# Nanobody swaps against ribonuclease VapC from Clostridia

Target, ribonuclease VapC: MKNSPKCYILDSYAVLCYLQNEPGAQEVEAILKEAQRGRAKIYITWVNLGEVYYRVWREYGKDEAAEIIELVQAWPVELLVADARLTLAAAAIKAQNRLAYADGFAIAAAELHKGLLVTGDPEIKKASRKLGFEIIWLE

Starting nanobody binder, numbered sequentially along the chain: QVQLVESGGGLVRTGGSLRLSCAASGSDRLSPLIKWYRQAPGLQREWIATIDSLDSIKYASSVEGRFTGSRENEETVYLYLNNLEPEDTAVYYCEVKLPLSGLSYWGQGTQVTVSS

The predicted pose of the binder on its target:
């Protein structure tokens, strides 16, 4: 049995927490810096990044949202496309749990990559106890 | 709330260089995301650079290649202005904008004047 490399998934909460310098931002920054040094692997699904995009757009408009997306694309992260495997895994989670669909994508990515889901979303924390995936809780 | 202080402006001849700084006061830590703007007399503020705490930096095309941003530490960000031209004359500001809270924090600005 082989342990996976240290692997993290960031959801929209984690990305926004870092960008807003909210409690937990230093933990997200540390994870990003570990990936920058080649000591960790980080995934963000495009669905979760899409949530960042529309939330920033609603508050500050399209140009600001586009700038944020461009910035994240320069981060030491891999952006996961919602292919059939990821989408059906997310849909299975949605079918069995009261979660936003985007939360299902973050959880599915964590399960498929055997990674730690970095979040401060209470609904994902509740789901982690039920489903048994591991989280890094931001507070 | 974070309060921002810009400094390092001054009078310089065409072709000269300056180093601007942006520092937080009342906080131990700058936001991970800092933006620089400038405003010449009678014009709207112009975005010129965005710098995050990972040294990912994006510049406006008008300054790319001449201006360089650097995050000194959690408290200070620099903007190095090189090969300055008279059209770079402006008050330079740093900003923290919090994407979901609707809050935006600016400094009072630092004047850069470029003479021929």
């Amino acid at each position: 049995m082989k342990n996976s490399p240290k692997c993290y998934i960031l959801d929209s909460y984690a990305v926004l927490c870092y960008l807003q310098n909210e409690p937990g931002a230093q933990e997200v920054e540390a994870i990003l810096k570990e990936a920058q040094r080649g000591r960790a692997k980080i995934y963000i699904t495009w669905v979760n990044l899409g949530e960042v995009y529309y939330r920033v757009w609603r508050e500050y408009g399209k140009d600001e949202a586009a700038e944020i997306i461009e910035l994240v694309q320069a981060w030491p992260v891999e952006l996961l496309v919602a292919d059939a495997r990821l989408t059906l895994a997310a849909a299975a989670i949605k079918a069995q749990n009261r979660l936003a669909y985007a939360d299902g994508f973050a959880i599915a990515a964590a399960e498929l990559h055997k990674g730690l889901l970095v979040t401060g979303d209470p609904e994902i924390k509740k789901a982690s106890r039920k489903l048994g995936f591991e989280i890094i809780w931001l507070e | 709330q974070v309060q921002l202080v810009e400094s390092g402006g001054g009078l310089v001849r065409t072709g000269g260089s300056l180093r601007l700084s942006c520092a937080a006061s009342g906080s131990d830590r700058l936001s991970p995301l800092i933006k620089w703007y400038r405003q010449a007399p009678g014009l709207q503020r112009e975005w010129i650079a965005t710098i995050d705490s990972l040294d990912s930096i994006k510049y406006a095309s008008s300054v790319e290649g001449r201006f360089t941003g650097s995050r000194e530490n959690e408290e200070t960000v620099y903007l190095y202005l090189n090969n300055l031209e008279p059209e770079d004359t402006a008050v330079y500001y740093c900003e923290v904008k919090l994407p979901l809270s609707g809050l935006s924090y600016w400094g009072q600005g630092t004047q850069v004047t470029v003479s021929s």

All structures and outcomes here are computed predictions rather than measurements.

## Design 1: R to K at position 29

Introduced into this binder, R to K at position 29 is a large predicted setback for binding. In CDR1, R29 hydrogen-bonds to target N21, rests against Q26 and forms a salt bridge with E29. With lysine, the complex cannot be modelled reliably. Positive charge alone is apparently insufficient, and arginine's flat, hydrogen-bonding tip may matter. The starting binder remains the current lead.

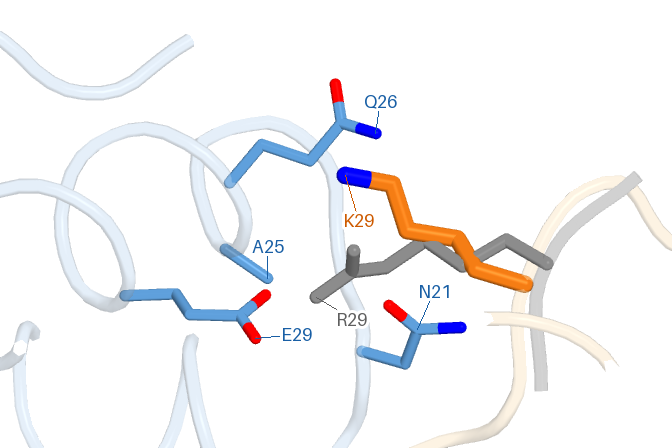
R to K at position 29, overlaid on the earlier pose, with the old side chain gray, the new one orange and target N21, A25, Q26 and E29 blue. Throughout, dashed lines are the polar contacts of just the one model drawn; the text follows the consensus of the predictions, so the two can differ.

## Design 2: P to Y at position 99

The short version for P to Y at position 99: much better predicted binding. In CDR3, P99 touches target Q20 and V56. Tyrosine reaches target L19, V56, Y60, E64 and I68 and hydrogen-bonds to E64, although binder L98 loses contact with target Q20. The ring plausibly fills a hydrophobic patch while its hydroxyl suits the acidic edge. This design becomes the current lead.

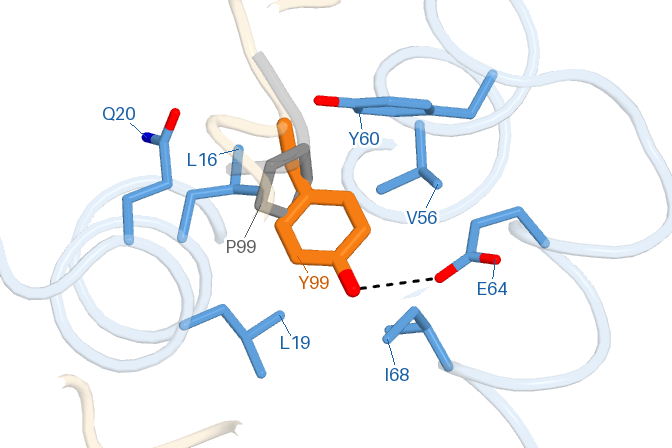
P to Y at position 99, near target L19, V56, Y60, E64 and I68.

## Design 3: R to L at position 29

R to L at position 29 is likely, relative to the current lead, to be strongly detrimental to predicted binding. Leucine cannot reproduce arginine's hydrogen bond to target N21 or its salt bridge with target E29, and no dependable complex emerges. A branched aliphatic side chain seems ill suited to this polar surface, and R29 stays.

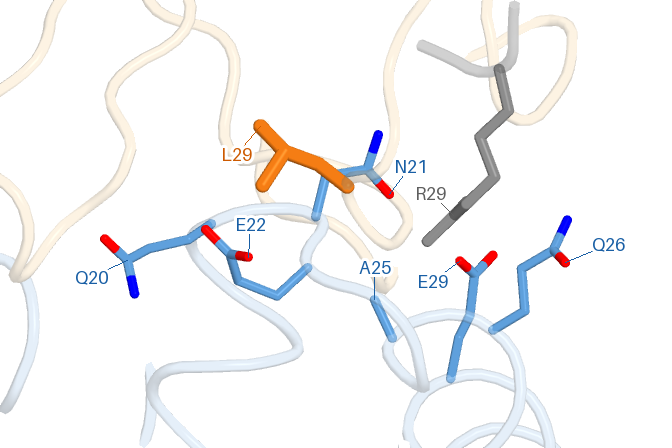
R to L at position 29, overlaid on the earlier pose, near target N21, Q26 and E29.

## Design 4: S to A at position 31, D to G at 55, S to A at 56

Relative to the current lead, these swaps seem to leave predicted complex formation essentially unaffected. In CDR1, S31 grazes target L19 and N21, whereas A31 settles against N21. In CDR2, position 55 has no stable contact either way, and position 56 only brushes target L71 and A74, losing a faint touch on W75. Little is gained or given up, and the swaps are not kept.

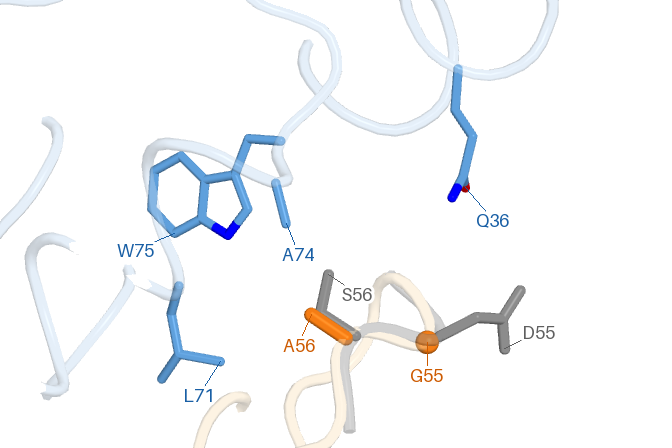
S to A at position 56 and D to G at 55, with target Q36, L71, A74 and W75.

## Design 5: R to Y at position 29, S to A at 56, Y to P at 99

Introduced together, these swaps are a predicted improvement for binding. The binder repositions: Y29 lies against target Q20 and N21, giving up arginine's polar bonds, and A56 meets target A74. The restored P99 makes only faint contacts where tyrosine was well seated.

Binder D28 gains a backbone hydrogen bond to target N21, and binder L30 meets target A25 and Q26. Meanwhile, binder P32 leaves target Y18 and N21, and binder K35 loses its salt bridge to target E64. The new CDR1 arrangement may outweigh these losses, though no single swap can be credited. All three enter the current lead.

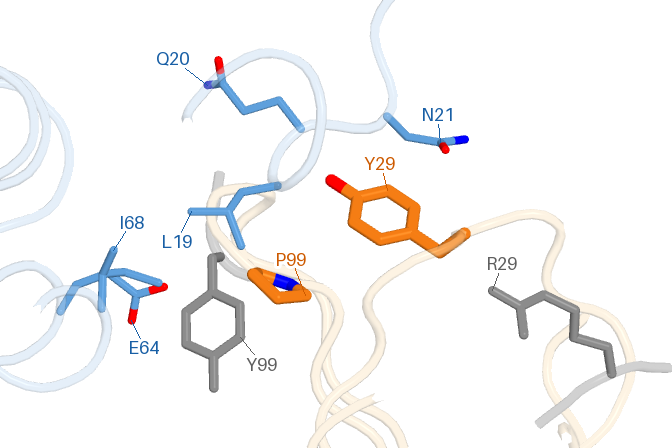
Y to P at position 99 and R to Y at 29, with the old binder overlaid on the new pose, near target L19, Q20, N21, E64 and I68.

## Design 6: S to A at position 31, D to G at 55, I to V at 57

The short version for this trio: better predicted binding. S31 touches target Y18 and hydrogen-bonds to the backbone of target L19, while A31 nestles against both. G55 drops aspartate's faint contact with target Q36, and position 57 stays off the interface. The first two swaps also appear in the neutral design 4, so the shifted pose or the added valine may explain the difference. All three are carried forward.

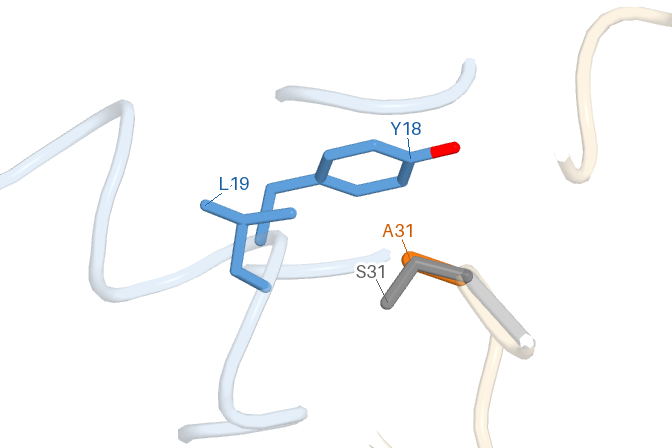
S to A at position 31, beside target Y18 and L19.

## Design 7: L to H at position 54, P to R at 99, L to W at 100

This combination is likely to be strongly detrimental to predicted binding. In the current lead, L54 in CDR2 lies against target L32 and W75. L100 in CDR3 occupies much of the patch once held by Y99, contacting target L19, Q20, V56, Y60, E64 and I68, while P99 sits at its margin. The variant has no reliable placement. Disturbing two hydrophobic anchors is a plausible cause, and the swaps are dropped.

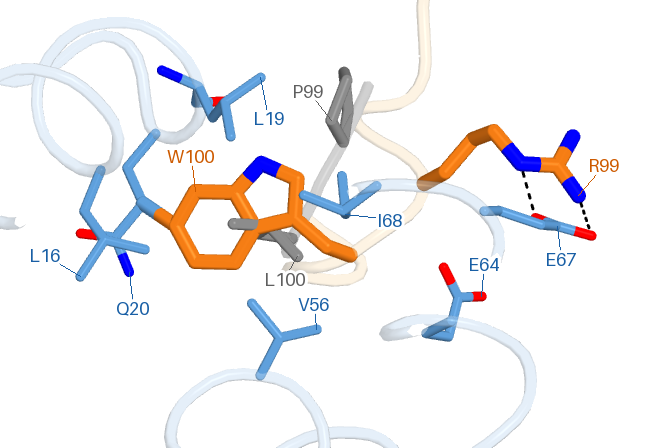
L to W at position 100 and P to R at 99, near target L19, Q20, V56, E64 and I68.

## Design 8: Y to N at position 29, L to F at 30, L to Y at 33

Relative to the current lead, these CDR1 swaps seem to strongly disfavor predicted complex formation. Beforehand, Y29 touches target Q20 and N21, L30 covers target A25, Q26 and E29, and L33 meets target L71. Afterwards, the binding mode is too uncertain to interpret. The two new rings may crowd sites that suit leucine, and none of the swaps is kept.

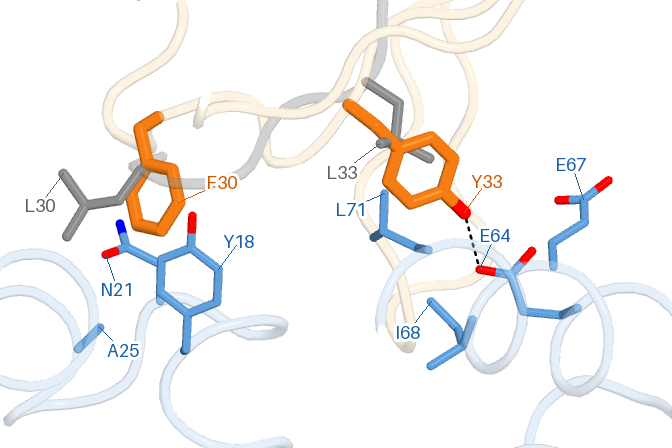
L to F at position 30 and L to Y at 33, near target Y18, N21, A25 and L71.

## Design 9: L to W at position 30, A to P at 56, S to R at 101

Introduced into this binder, the three swaps are a large predicted setback for binding. W30 contacts target Y18, N21 and A25, but lacks leucine's contacts with Q26 and E29 and its backbone bond to N21. P56 presses more closely on target A74, and R101 in CDR3 trades a light touch on target Y60 for a hydrogen bond to the Q20 backbone. Binder D28 and Y29 both lose target N21, suggesting that a disturbed CDR1 outweighs the gains. The current lead stands.

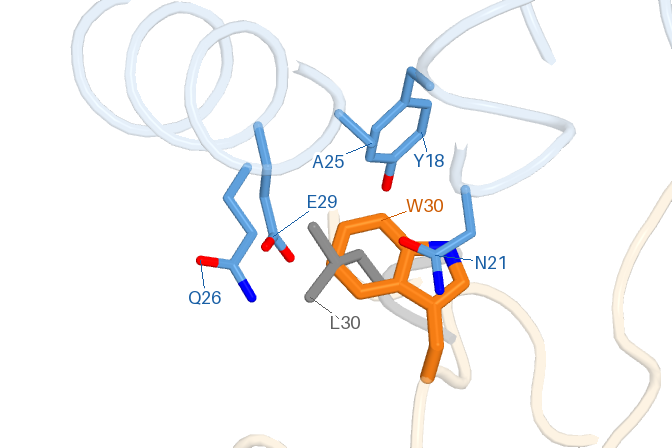
L to W at position 30, with target Y18, N21, A25, Q26 and E29.

## Design 10: L to V at position 30, D to K at 52, L to I at 54

The short version for these swaps: much worse predicted binding. They alter the contacts of L30 with the helix around target Q26, of D52 with target L71, and of L54 with target L32 and W75. No credible complex results. Branching nearer the backbone at positions 30 and 54 could spoil the fit, as could the charge reversal at 52. The swaps are discarded.

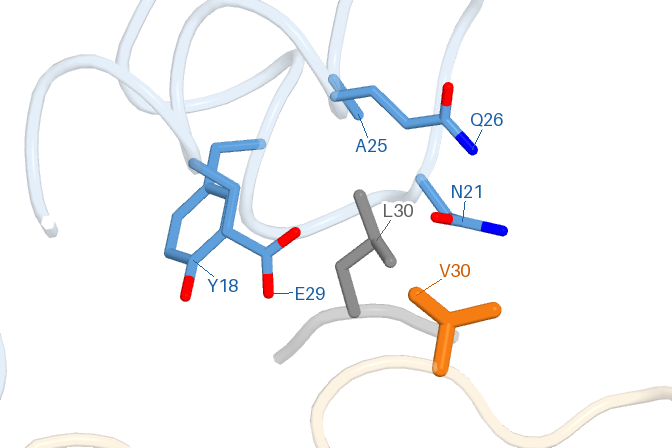
L to V at position 30, overlaid on the earlier pose, near target N21, A25, Q26 and E29.

## Design 11: Y to L at position 29, L to H at 30, A to T at 56

This set is likely, relative to the current lead, to be highly detrimental to predicted binding. L29 only skims target N21, where tyrosine engaged both Q20 and N21. H30 keeps the backbone bond to target N21 and the Q26 contact but loses A25 and E29, and T56 meets target L71. The binder shifts, gaining contacts through P32 and K35 while losing those of D28 and A31. A looser hold around target N21 may be responsible, and the set is not kept.

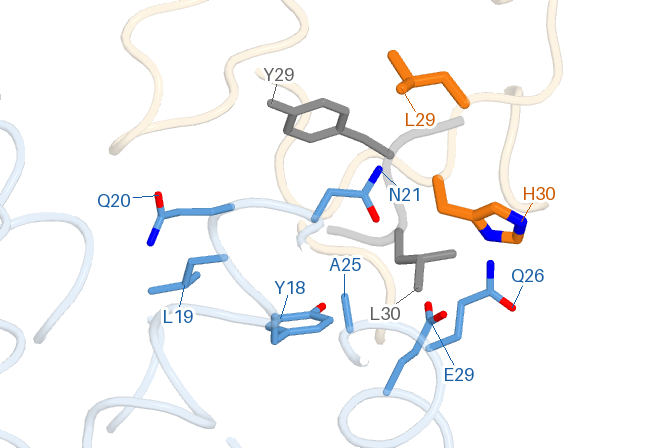
L to H at position 30 and Y to L at 29, near target Q20, N21, A25, Q26 and E29.

## Design 12: L to G at position 100, S to Y at 101

Relative to the current lead, this pair seems to sharply disfavor predicted complex formation. G100 retains only a glancing contact with target Q20, losing leucine's broad packing and its backbone bonds to target Y60 and E64. Y101 leans on target Y60 more than serine did, but the binder moves and CDR1 contacts are lost. The added ring apparently cannot offset the emptied patch, so both swaps are dropped.

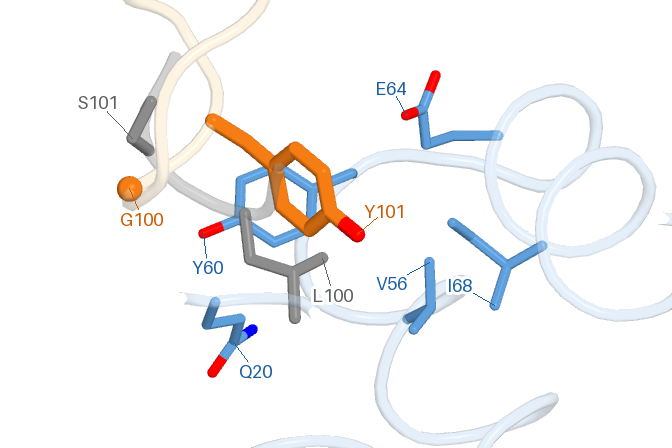
L to G at position 100 and S to Y at 101, with the old binder overlaid on the new pose, near target Q20, V56, Y60, E64 and I68.

## Design 13: Y to H at position 29, P to A at 32

Introduced into this binder, the pair is a predicted improvement for binding. H29 preserves tyrosine's contacts with target Q20 and N21 and adds a hydrogen bond to the L19 backbone. Imidazole plausibly suits the site by combining a flat face with a well-placed donor. Position 32 has no persistent contact either way, but alanine could affect the loop's shape, so the credit cannot be divided. Both swaps join the current lead.

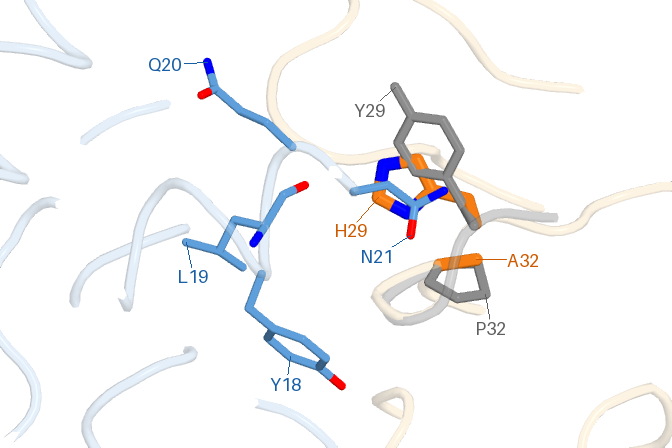
Y to H at position 29 and P to A at 32, with target Y18, L19, Q20 and N21.

## Design 14: D to H at position 28, A to I at 31, L to Y at 100

The short version for this combination: far worse predicted binding. D28 bonds through its backbone to target N21, A31 fits against target Y18 and L19, and L100 fills the patch around target V56. None of their replacements keeps a stable contact. The binder shifts, also breaking the salt bridge from its K97 to target E64. The larger side chains may not fit these close quarters, and they are not retained.

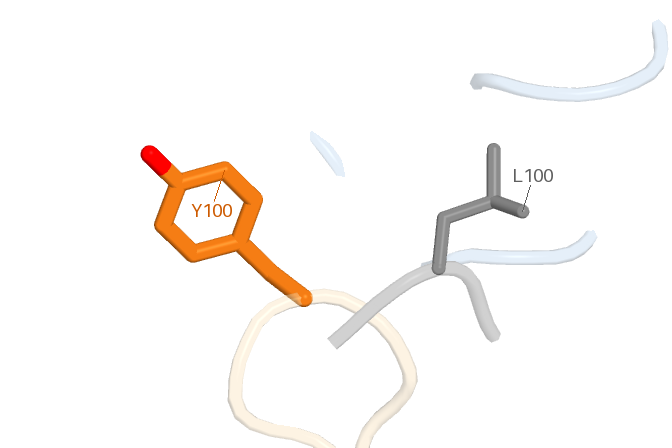
L to Y at position 100, with the old binder overlaid on the new pose and no target residue close enough to draw.

## Design 15: K to Y at position 58, P to D at 99, S to Y at 101

These swaps are likely to be very detrimental to predicted binding relative to the current lead. Y58 in CDR2 cannot form lysine's salt bridge with target E70, D99 introduces negative charge where proline brushes target E64, and Y101 adds bulk near target Y60. The complex cannot be placed with confidence. A poorer match to the acidic helix is one possible reason, and the current lead is unchanged.

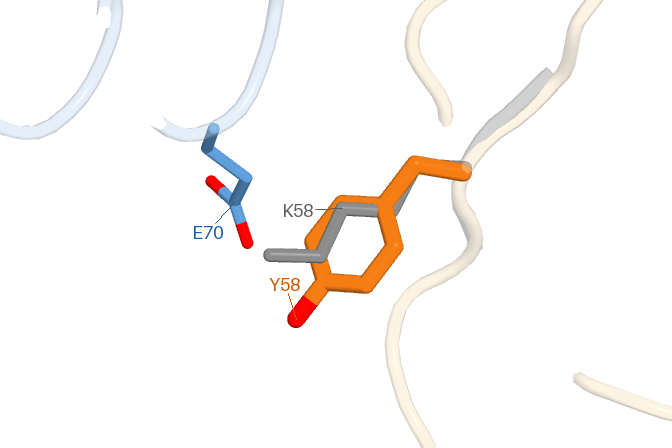
K to Y at position 58, overlaid on the earlier pose, beside target E70.

## Design 16: L to F at position 30, K to R at 58, P to R at 99

Relative to the current lead, this trio seems to strongly disfavor predicted complex formation. R58 preserves the salt bridge to target E70, but the binder is displaced. F30 slides to target E29, L32 and K33, while R99 leaves the vicinity of target E64 to bond with target N21 and E29. These new contacts apparently do not compensate for binder D28 and H29 losing their hydrogen bonds. The swaps are set aside.

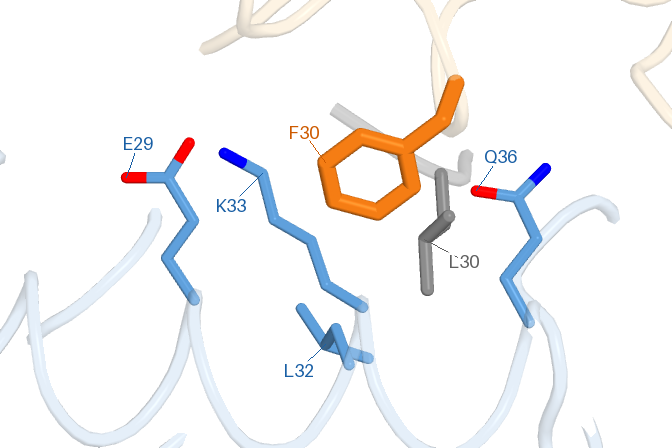
L to F at position 30, with the old binder overlaid on the new pose, near target E29, L32, K33 and Q36.

## Design 17: H to T at position 29, L to V at 30, L to M at 33

Introduced into this binder, these swaps are a major predicted setback for binding. T29 loses all of histidine's contacts. V30 touches target Y18, N21 and E29 but leaves A25 and Q26, and neither it nor binder D28 keeps a backbone bond to target N21. M33 meets target L71 just as leucine did, so the shorter residues at 29 and 30 are the likelier cause. The current lead stays.

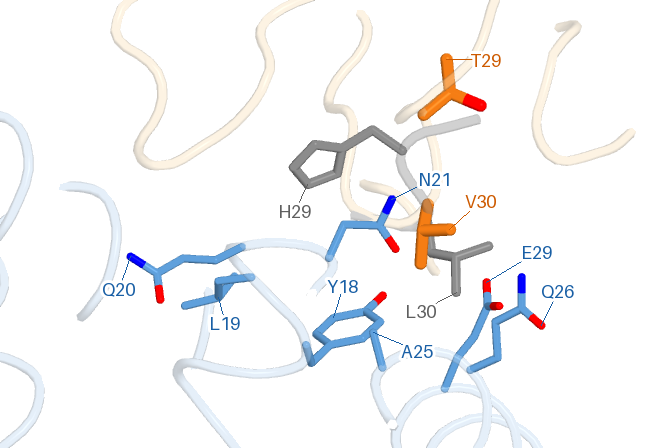
L to V at position 30 and H to T at 29, near target Y18, L19, Q20, N21, A25, Q26 and E29.

## The resulting binder and the target's preferences

Design 13 is the best overall, with a confidently modelled interface and much better predicted binding than the start. It differs from the start by carrying H29, A31, A32, G55, A56 and V57.

Final sequence: QVQLVESGGGLVRTGGSLRLSCAASGSDHLAALIKWYRQAPGLQREWIATIDSLGAVKYASSVEGRFTGSRENEETVYLYLNNLEPEDTAVYYCEVKLPLSGLSYWGQGTQVTVSS

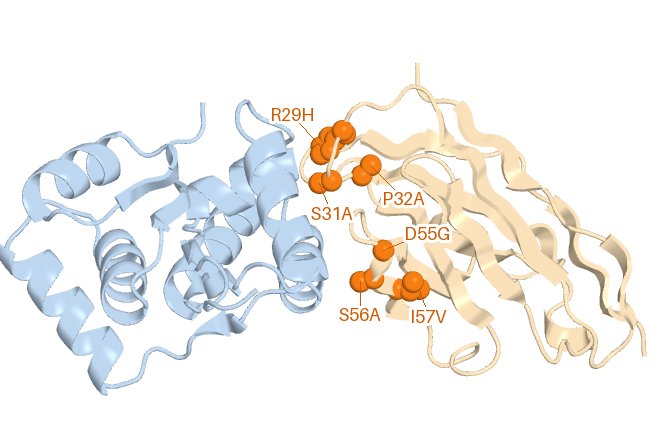
The whole final complex, with the target pale blue, the binder pale orange and side chains that differ from the start as orange spheres.

The predictions favor a CDR1 held closely against target Y18 to N21. This uses backbone bonds from binder positions 28 and 30, a flat side chain capable of hydrogen bonding at 29, leucine at 30 and a small residue at 31. In CDR3, they favor filling the patch around target L19, V56, Y60 and I68, with Y99 in the early pose or L100 in the final one.

Binder L33 and D52 against target L71, L54 against target L32 and W75, and a hydrogen bond from S53 to target Y18 extend the interface. Positive side chains at binder positions 35, 58 and 97 complement target E64, E67 and E70, while small residues are tolerated at 55 and 56.

The predictions disfavor lysine or leucine at binder position 29. Every design that replaces L30 or L100, or puts a charge at 99, also fares much worse, although those swaps always come with others. New contacts are best avoided when they cost the hold on target N21 or leave the hydrophobic patch empty.